Sequence edits to a nanobody directed at a peptidylprolyl isomerase

The target is a peptidylprolyl isomerase, an enzyme of the class that interconverts the cis and trans forms of peptide bonds preceding proline. The sequence used here may be one domain of a longer protein.

Target sequence: IGFEEDTIAKNRTGTQPTATSNVTVAYKGYFTNGTTFDQSDSAGISFGLNQVIKGWTEGIPHFKTGGSGILLVPSHLGYGNNAMGPIPGGSALIFDVKLISVN

The site on the target is mostly hydrophobic and aromatic. Strands contribute Tyr27, Phe37, Asp38, Gln39, Ile45, Ser46, Phe47 and Phe95, and a helix contributes Trp56. Loops supply Thr35, Thr36, Gln51, Val52, Ile53 and Tyr79, along with the stretch from Ala83 to Pro88. Asp38 places a negative charge within this largely greasy surface.

The binder is a nanobody, a single antibody domain that contacts its target mainly through three loops, CDR1 to CDR3. Residues are numbered sequentially along each chain shown, not by an antibody scheme.

Starting binder: QVQLVEYGGGSVQAGGYLRLSCVASGSISSLSYMGWYRQAPGKERELVASITSYGTTNYADSVKGRFTISRDNAKNTVYLQMNSLKPEDTAVYYCAAGPLIYVPEEYWGQGTQVTVSS

Co-folded model of the target and the binder:
Amino acid sequence: IGFEEDTIAKNRTGTQPTATSNVTVAYKGYFTNGTTFDQSDSAGISFGLNQVIKGWTEGIPHFKTGGSGILLVPSHLGYGNNAMGPIPGGSALIFDVKLISVN
Amino acid sequence: QVQLVEYGGGSVQAGGYLRLSCVASGSISSLSYMGWYRQAPGKERELVASITSYGTTNYADSVKGRFTISRDNAKNTVYLQMNSLKPEDTAVYYCAAGPLIYVPEEYWGQGTQVTVSS
Repeated sequence: IGFEEDTIAKNRTGTQPTATSNVTVAYKGYFTNGTTFDQSDSAGISFGLNQVIKGWTEGIPHFKTGGSGILLVPSHLGYGNNAMGPIPGGSALIFDVKLISVN
Repeated sequence: QVQLVEYGGGSVQAGGYLRLSCVASGSISSLSYMGWYRQAPGKERELVASITSYGTTNYADSVKGRFTISRDNAKNTVYLQMNSLKPEDTAVYYCAAGPLIYVPEEYWGQGTQVTVSS
């Protein structure tokens, strides 16, 4: 999995989630061509990290509360070869994320 | 569990229009996308259009400019306005819905027939 964390957010002392934490994340998901497939509002959506795609389970714990950055999710850490709604099979996914809270 | 019920299918002449709707019920709070697939006899099921709860839309190239998807989150309902219908749009149209980000589980309606005669 690839990720990139904003330098300013990296210096914060916020709580760091684990792979089983419940978190609130604001996000924008898009394909490598820039087309958006999903986006939250700025308040974000809460997720259990043990109940999400592997790319998030492994990637989100690299952030601390208030941190933001980019997750690069290859298809095997996303939805694999099977299409899912707007996401074609075999898609690599990019997420701009902000970890709003660890709940 | 989520149940999806489609409405609005039927037969029309080429150049006509139909509006499909799909109402979701049950454990709907985690649904991220709702959308429409279609399957013609002898063909694979294909995505027609999808929309997320925040309004992000995606369309098959074959329907762009003719079909419009919209969603009423308060009613848990997705709509497909199908304009300028062609005989090749003839298919069973299925409502589908599911989460994104969460480990995937897709829910499907029973399907509604759309027939476009020349």

In the starting model, binder Ile101 in CDR3 sits among the target's Tyr27, Phe47, Val52, Trp56 and Phe95. Its neighbours Tyr102 and Val103 run alongside target residues 46 to 52. CDR1 and CDR2 cover the target's Asp38 and the loop around Pro86. All structures and binding effects described here are computed predictions; none has been measured. Each round edits the template, meaning the best design so far.

Round 1. The edit is p.Tyr33Phe, in CDR1. Tyr33 of the binder lies against the target's Met84, Gly85 and Pro86. Predicted affinity is essentially unchanged, and the template stays as it is. Phe33 keeps all three contacts, while Tyr54 in CDR2 loses its contact with target Asp41. The two residues differ only by a hydroxyl group, which probably contributes little here.

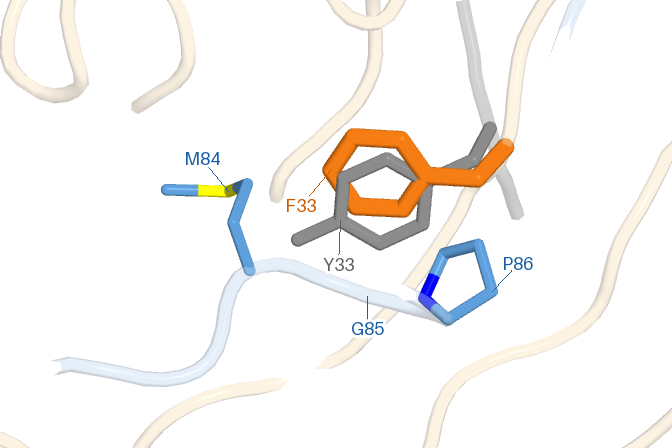
Close-up of p.Tyr33Phe with target residues Met84, Gly85 and Pro86; the old side chain is gray, the new one orange and the target's residues blue. In every panel, a dashed line is a polar contact in that particular model; the text counts only contacts that most of the models share.

Round 2. The edit is p.Tyr33Trp, at the same CDR1 position and against the same three target residues. The edited design comes out ahead in the prediction and becomes the template. Trp33 still covers the target's Met84, Gly85 and Pro86, although the binder's Tyr54, Asn58 and Pro104 each give up a contact elsewhere. The likely benefit is the larger aromatic surface that tryptophan offers to this loop.

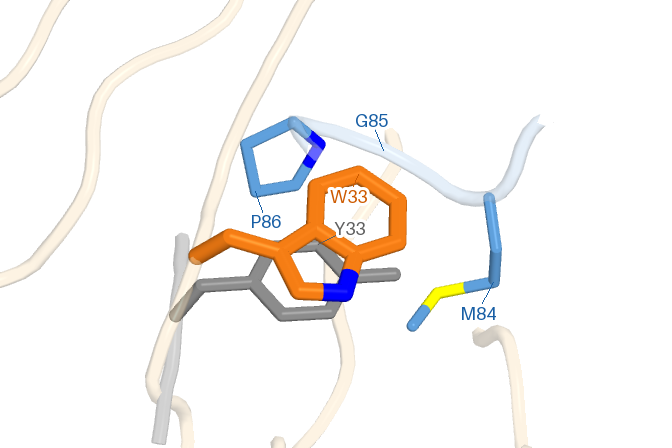
Close-up of p.Tyr33Trp with target residues Met84, Gly85 and Pro86.

Round 3. The edits are p.Trp33Phe + p.Ser50Pro + p.Leu100Pro. In the template, Trp33 covers the target's Met84, Gly85 and Pro86, Ser50 in CDR2 makes only slight contact with Gly85 and Pro86, and Leu100 in CDR3 rests on Asp38, Pro86 and Ile87. The triple edit is expected to be a much weaker binder, so the template is kept. The model gives no reliable placement for the new side chains, so there are no contacts to compare. Proline restricts the backbone, and two of them may disturb the loops, but the three effects cannot be separated.

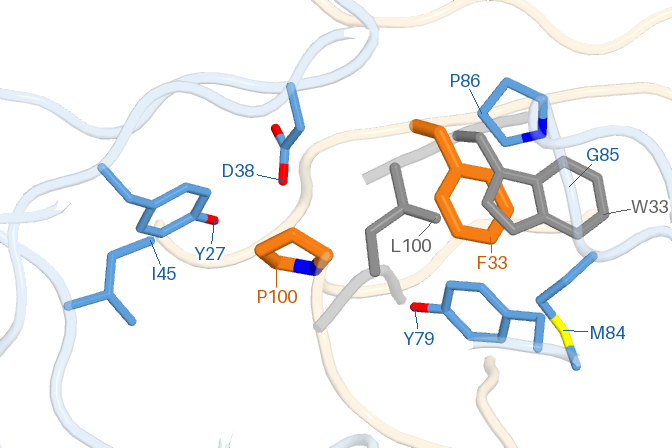
Close-up of p.Trp33Phe and p.Leu100Pro with target residues Tyr27, Asp38, Ile45, Tyr79, Met84, Gly85 and Pro86.

Round 4. The edit is p.Ser32Lys, in CDR1. Ser32 only grazes the target's Asp38. The edit is neutral by the score, and the template does not change. Lys32 nevertheless forms a salt bridge with target Asp38, as opposite charges would suggest. Why this new contact brings no predicted gain is not evident from the model.

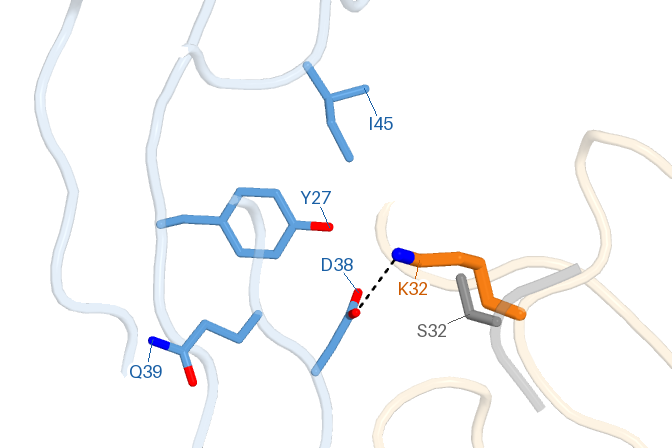
Close-up of p.Ser32Lys with target residues Tyr27, Asp38, Gln39 and Ile45.

Round 5. The edit is p.Leu100Phe, in CDR3, where Leu100 rests on the target's Asp38, Pro86 and Ile87. Predicted affinity decreases, and the template is retained. Phe100 holds all three contacts and adds one with target Phe37, so the contact list does not explain the loss. One possibility is that the bulkier ring is accommodated less comfortably than leucine.

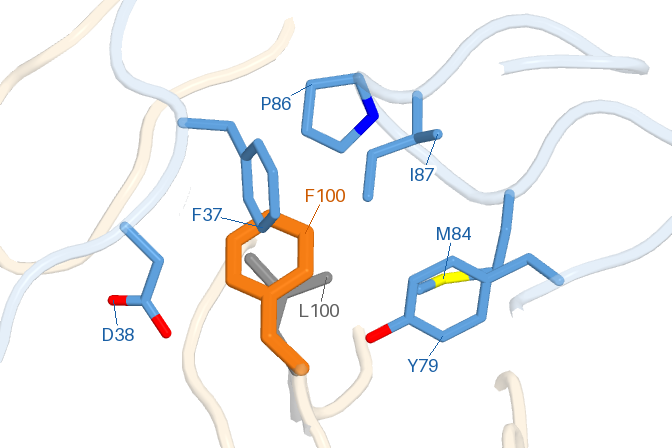
Close-up of p.Leu100Phe with target residues Phe37, Asp38, Tyr79, Met84, Pro86 and Ile87.

Round 6. The edits are p.Ser32Lys + p.Tyr54Leu + p.Val103Glu. Ser32 grazes the target's Asp38, Tyr54 in CDR2 touches Thr36 and Gln39, and Val103 in CDR3 pairs backbone to backbone with Gln51 while its side chain meets Val52. The combination is expected to be a far stronger binder, and it becomes the template. Lys32 forms the salt bridge with target Asp38, Leu54 now also lies against Asp38, and Glu103 preserves both of the contacts Val103 had. Elsewhere, the binder's Leu47 reaches target Gly85, and the backbone of Tyr102 bonds to Tyr79. Because p.Ser32Lys is neutral alone in round 4, the gain seems to need the other edits, but their separate shares are unknown.

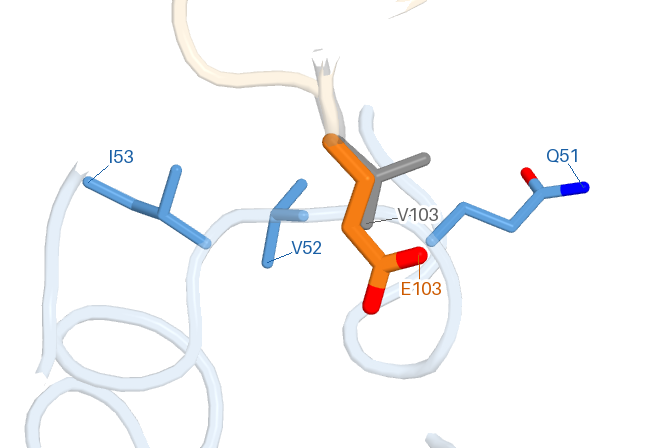
Close-up of p.Val103Glu with target residues Gln51, Val52 and Ile53.

Round 7. The edits are p.Lys32Leu + p.Ile101Val + p.Tyr102Asn. Lys32 carries the salt bridge to the target's Asp38. Ile101 fills the pocket of Tyr27, Phe47, Val52, Trp56 and Phe95, with backbone bonds to Ile53 and Tyr79. Tyr102 touches Phe47 and Gln51, and its backbone bonds to Tyr79. This version falls far behind in the prediction, and the template stands. The new side chains have no dependable modelled position, so the contacts offer no explanation. Losing the positive charge beside Asp38 may contribute, though the triple edit cannot show how much.

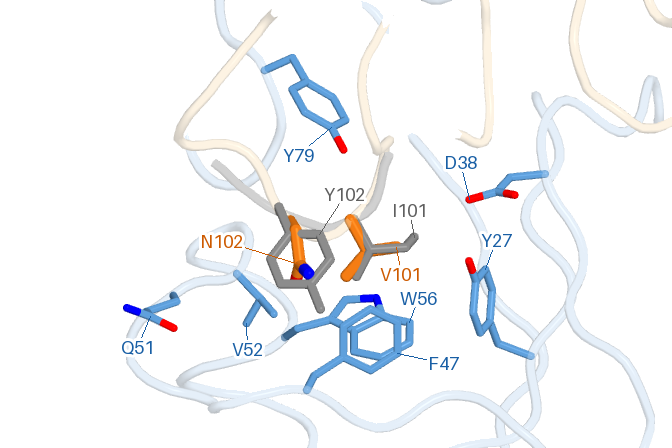
Close-up of p.Ile101Val and p.Tyr102Asn with target residues Tyr27, Asp38, Phe47, Gln51, Val52, Trp56 and Tyr79.

Round 8. The edit is p.Ser50Glu, in CDR2. Ser50 hydrogen-bonds through its side chain to the backbone of the target's Gly85 and also rests on Gly85 and Pro86. The edit is inferior by the score, so the template remains in place. Glu50 keeps only a slight touch on those two target residues. The binder's Tyr37 and Thr56 lose hydrogen bonds to the backbones of target Gly85 and Thr36, and Leu47 comes away from Gly85. A longer, charged side chain probably suits this small contact less well than serine.

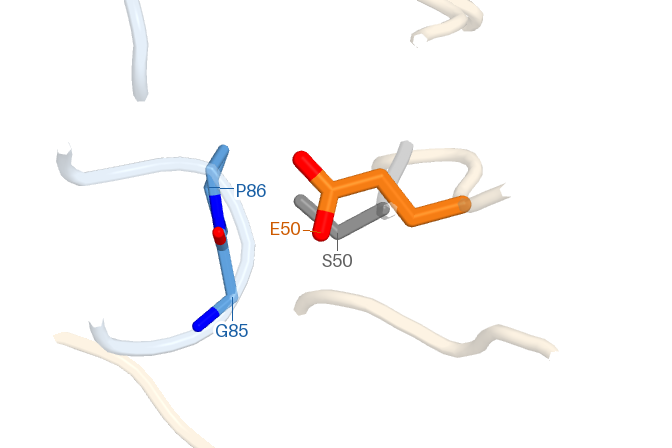
Close-up of p.Ser50Glu with target residues Gly85 and Pro86.

Round 9. The edits are p.Lys32Tyr + p.Ile101Val + p.Glu103Leu. Lys32 bridges to the target's Asp38, Ile101 occupies the aromatic pocket, and Glu103 pairs with the Gln51 backbone and touches Val52. Predicted affinity is much lower, and the template is not replaced. Val101 retains every contact of Ile101, and Leu103 retains those of Glu103 while adding side-chain contact with target Gln51. Tyr32, by contrast, has no lasting contact with the target. The missing salt bridge is therefore a plausible cause, though not an isolated one.

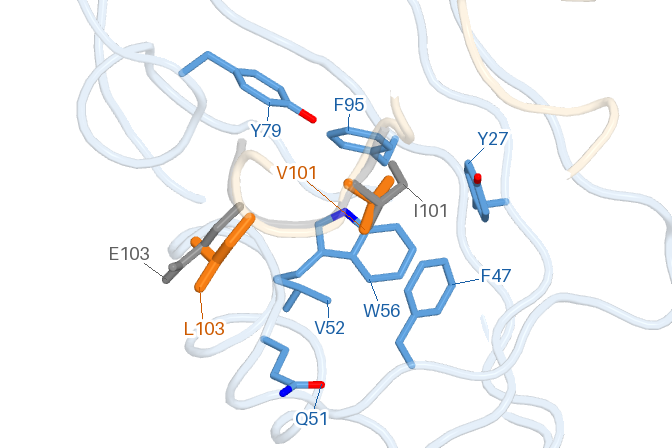
Close-up of p.Ile101Val and p.Glu103Leu with target residues Tyr27, Phe47, Gln51, Val52, Trp56, Tyr79 and Phe95.

Round 10. The edit is p.Lys32His, which tests CDR1 position 32 by itself. Lys32 lies against the target's Asp38 and forms a salt bridge with it. Predicted affinity decreases sharply, leaving the template as before. His32 hardly meets Asp38. Small gains by the binder's Leu54 and Thr56, at target Gln39 and Phe37, do not make up for this. Histidine is mostly uncharged near neutral pH, so it is probably a poorer partner for an aspartate than lysine.

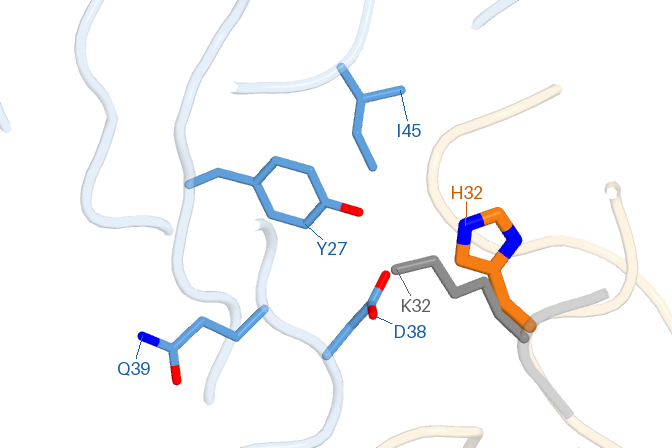
Close-up of p.Lys32His with target residues Tyr27, Asp38, Gln39 and Ile45.

Round 11. The edit is p.Ile101Val, at the centre of CDR3. Ile101 touches the target's Tyr27, Phe47, Val52, Trp56 and Phe95, and its backbone bonds to Ile53 and Tyr79. The prediction separates the two designs hardly at all, and the template is unchanged. Val101 gives up only the contact with target Phe95 and keeps both backbone bonds. Valine is just one carbon smaller and equally hydrophobic, which probably accounts for the tolerance.

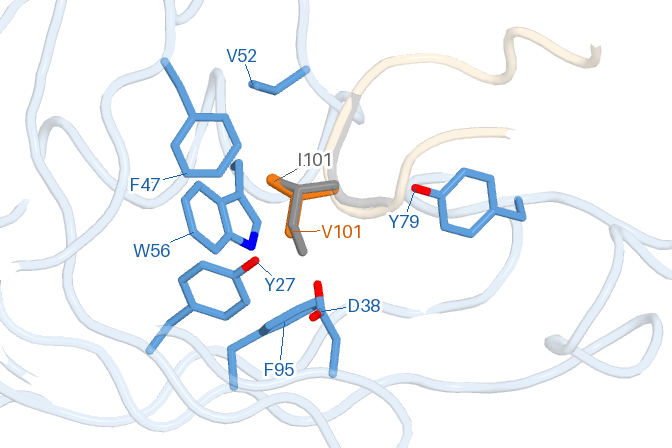
Close-up of p.Ile101Val with target residues Tyr27, Asp38, Phe47, Val52, Trp56, Tyr79 and Phe95.

Round 12. The edit is p.Glu106Met, near the end of CDR3. Glu106 makes only marginal contact with the target's Met84. The edited design is predicted to be a stronger binder and becomes the template. Met106 shows no lasting contact with the target at all, so the contacts do not explain the gain.

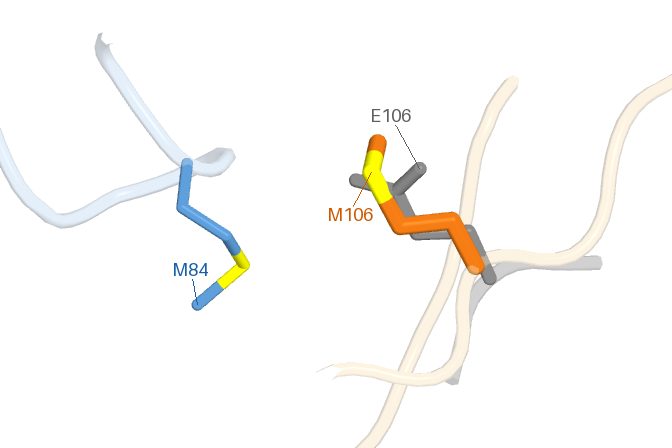
Close-up of p.Glu106Met with target residue Met84.

Round 13. The edits are p.Leu54Trp + p.Tyr102Arg + p.Glu103Asn. Leu54 lies against the target's Asp38. Tyr102 hydrogen-bonds through its side chain to the Ser46 backbone, touches Phe47, and bonds through its own backbone to Tyr79. Glu103 pairs with the Gln51 backbone and touches Gln51 and Val52. The trio is far inferior by the score, and the template holds. Trp54 adds contact with target Phe37, but Arg102 loses the bond to Tyr79 and Asn103 the contact with Val52. Asparagine's shorter side chain may explain that last loss; the overall drop cannot be assigned to any one edit.

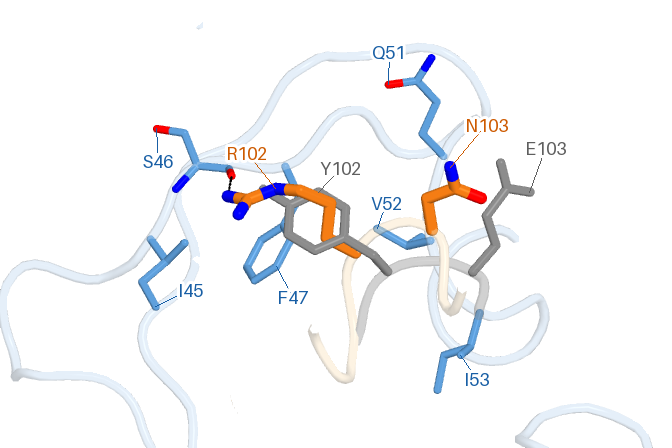
Close-up of p.Tyr102Arg and p.Glu103Asn with target residues Ile45, Ser46, Phe47, Gln51, Val52 and Ile53.

Round 14. The edit is p.Thr56Leu, in CDR2. The side chain of Thr56 hydrogen-bonds to the backbone of the target's Thr36. The edited design is expected to be a weaker binder, and the template persists. Leu56 rests on target Thr35 and Phe37 instead, while the binder's Ser50, Asn58 and Leu100 all lose contact with Pro86. Leucine's side chain cannot form hydrogen bonds, and the added hydrophobic contact apparently does not compensate.

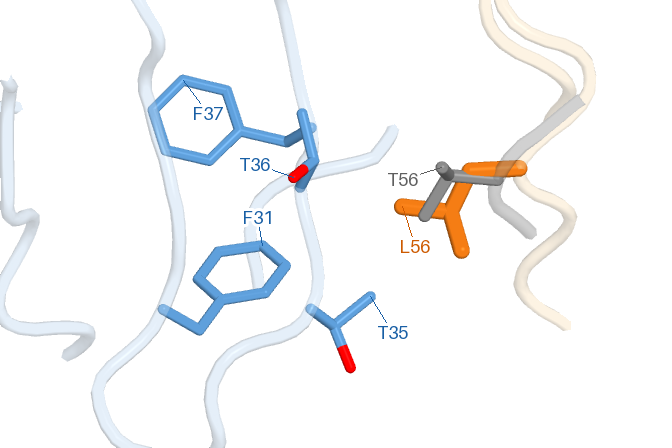
Close-up of p.Thr56Leu with target residues Phe31, Thr35, Thr36 and Phe37.

Round 15. The edits are p.Trp33Ile + p.Leu100Lys + p.Ile101Thr. Trp33 covers the target's Met84, Gly85 and Pro86, Leu100 rests on Asp38, Pro86 and Ile87, and Ile101 fills the aromatic pocket. Predicted affinity drops by a large margin, and the template carries over. No trustworthy position emerges for the new side chains. The edits remove an aromatic ring and make two hydrophobic positions polar, a plausible mismatch with a greasy surface, but their shares remain unresolved.

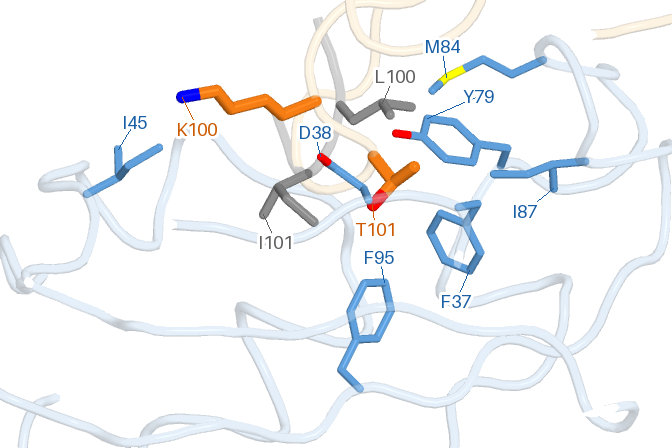
Close-up of p.Leu100Lys and p.Ile101Thr with target residues Phe37, Asp38, Ile45, Tyr79, Met84, Ile87 and Phe95.

Round 16. The edit is p.Leu100Gly, in CDR3, where Leu100 rests on the target's Asp38, Pro86 and Ile87. The edited design lands far behind in the prediction, and the template survives. Gly100 keeps only a faint touch on Asp38. The binder's Tyr102 loses its bond to the Ser46 backbone and Pro104 its contact with Tyr79, while Met106 gains target Met84. Glycine has no side chain with which to replace leucine's hydrophobic contact, the likely reason for the loss.

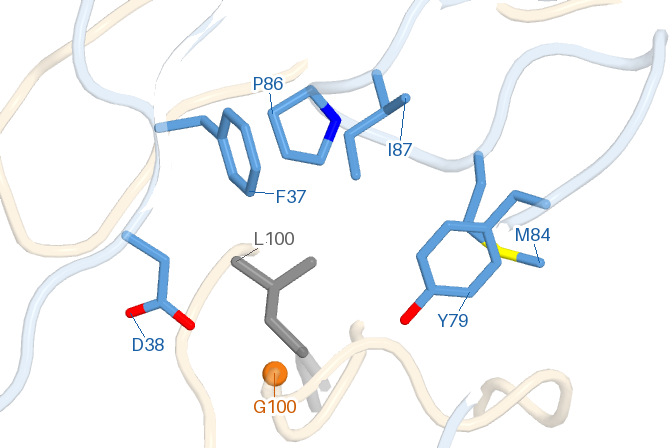
Close-up of p.Leu100Gly with target residues Phe37, Asp38, Tyr79, Met84, Pro86 and Ile87.

Round 17. The edit is p.Asn58Val, in CDR2. Asn58 hydrogen-bonds through its side chain to the backbone of the target's Gly85 and rests on Pro86 and Pro88. Predicted affinity is lower, and the template is kept. Val58 stays against Pro86 only, and the binder's Tyr102 loses its backbone bond to target Tyr79. Valine's side chain cannot hydrogen-bond, so the lost link to Gly85 is a reasonable explanation.

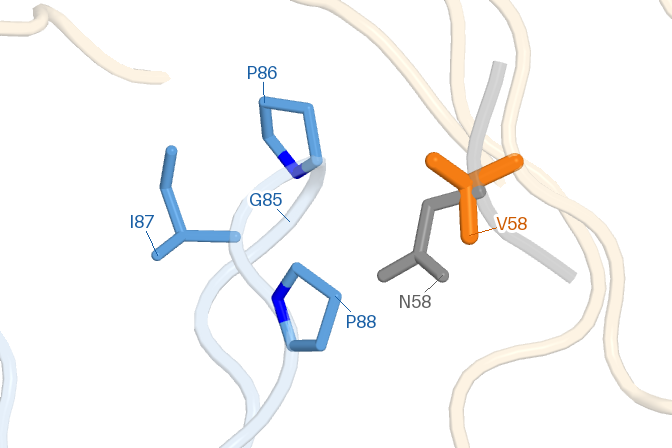
Close-up of p.Asn58Val with target residues Gly85, Pro86, Ile87 and Pro88.

Round 18. The edits are p.Trp33Tyr + p.Leu54Gln + p.Asn58His. Trp33 covers the target's Met84, Gly85 and Pro86, Leu54 lies against Asp38, and Asn58 bonds to the Gly85 backbone and rests on Pro86 and Pro88. The triple edit is expected to be a far weaker binder, and the template is again retained. Tyr33 keeps its three contacts, but Gln54 only skims target Gln39 and His58 only skims Pro86. The smaller ring at 33 may add to the loss, though the edits cannot be told apart.

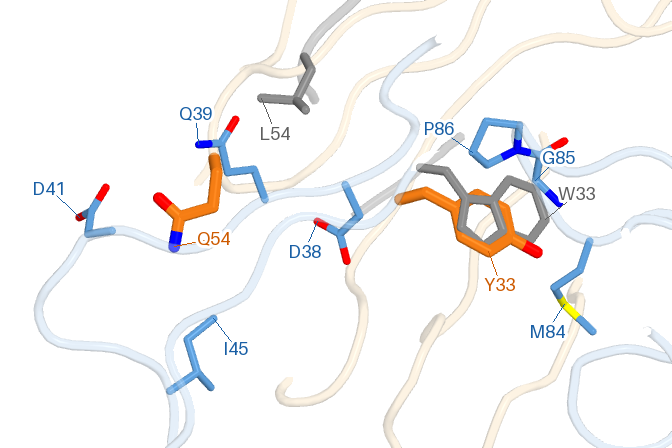
Close-up of p.Trp33Tyr and p.Leu54Gln with target residues Asp38, Gln39, Asp41, Ile45, Met84, Gly85 and Pro86.

The best design overall is the template set in round 12. It differs from the starting binder by p.Ser32Lys + p.Tyr33Trp + p.Tyr54Leu + p.Val103Glu + p.Glu106Met, and is predicted to bind far more strongly.

Final binder: QVQLVEYGGGSVQAGGYLRLSCVASGSISSLKWMGWYRQAPGKERELVASITSLGTTNYADSVKGRFTISRDNAKNTVYLQMNSLKPEDTAVYYCAAGPLIYEPEMYWGQGTQVTVSS

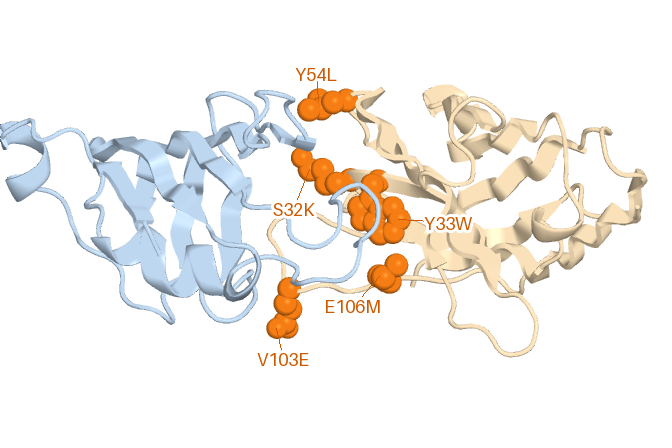
The whole final complex, with the target in pale blue, the binder in pale orange and the side chains that differ from the start as orange spheres.

Taken together, the predictions favor a binder that matches this target's greasy surface with hydrophobic side chains and answers its few polar features precisely. In CDR3, position 101 calls for a medium-sized aliphatic residue in the pocket of Tyr27, Phe47, Val52, Trp56 and Phe95; isoleucine and valine score alike. Position 100 favors leucine, since phenylalanine is predicted to be worse and glycine much worse. Position 33 in CDR1 favors tryptophan over tyrosine or phenylalanine against the Met84 to Pro86 loop.

Position 32 favors lysine opposite Asp38, with a caveat: the charge adds nothing when first introduced alone, yet replacing it with histidine in the improved design is costly. In CDR2, small or polar side chains that bond to the target's backbone appear worth keeping: Ser50 and Asn58 at Gly85, and Thr56 at Thr36. Glutamate at 50, leucine at 56 and valine at 58 each lower predicted affinity.

Other lessons are less certain. Leu54 and Glu103 arrive together in a much improved design, and their replacements are tried only in groups, so neither has a proven role of its own. Tyr102 links to Ser46, Phe47 and Tyr79, but it too is changed only alongside other residues. Methionine is favored over glutamate at 106 for reasons the contacts do not reveal. The predictions therefore advise against trimming Leu100, giving up the charge at 32, or trading CDR2's hydrogen bonds for extra hydrophobic bulk.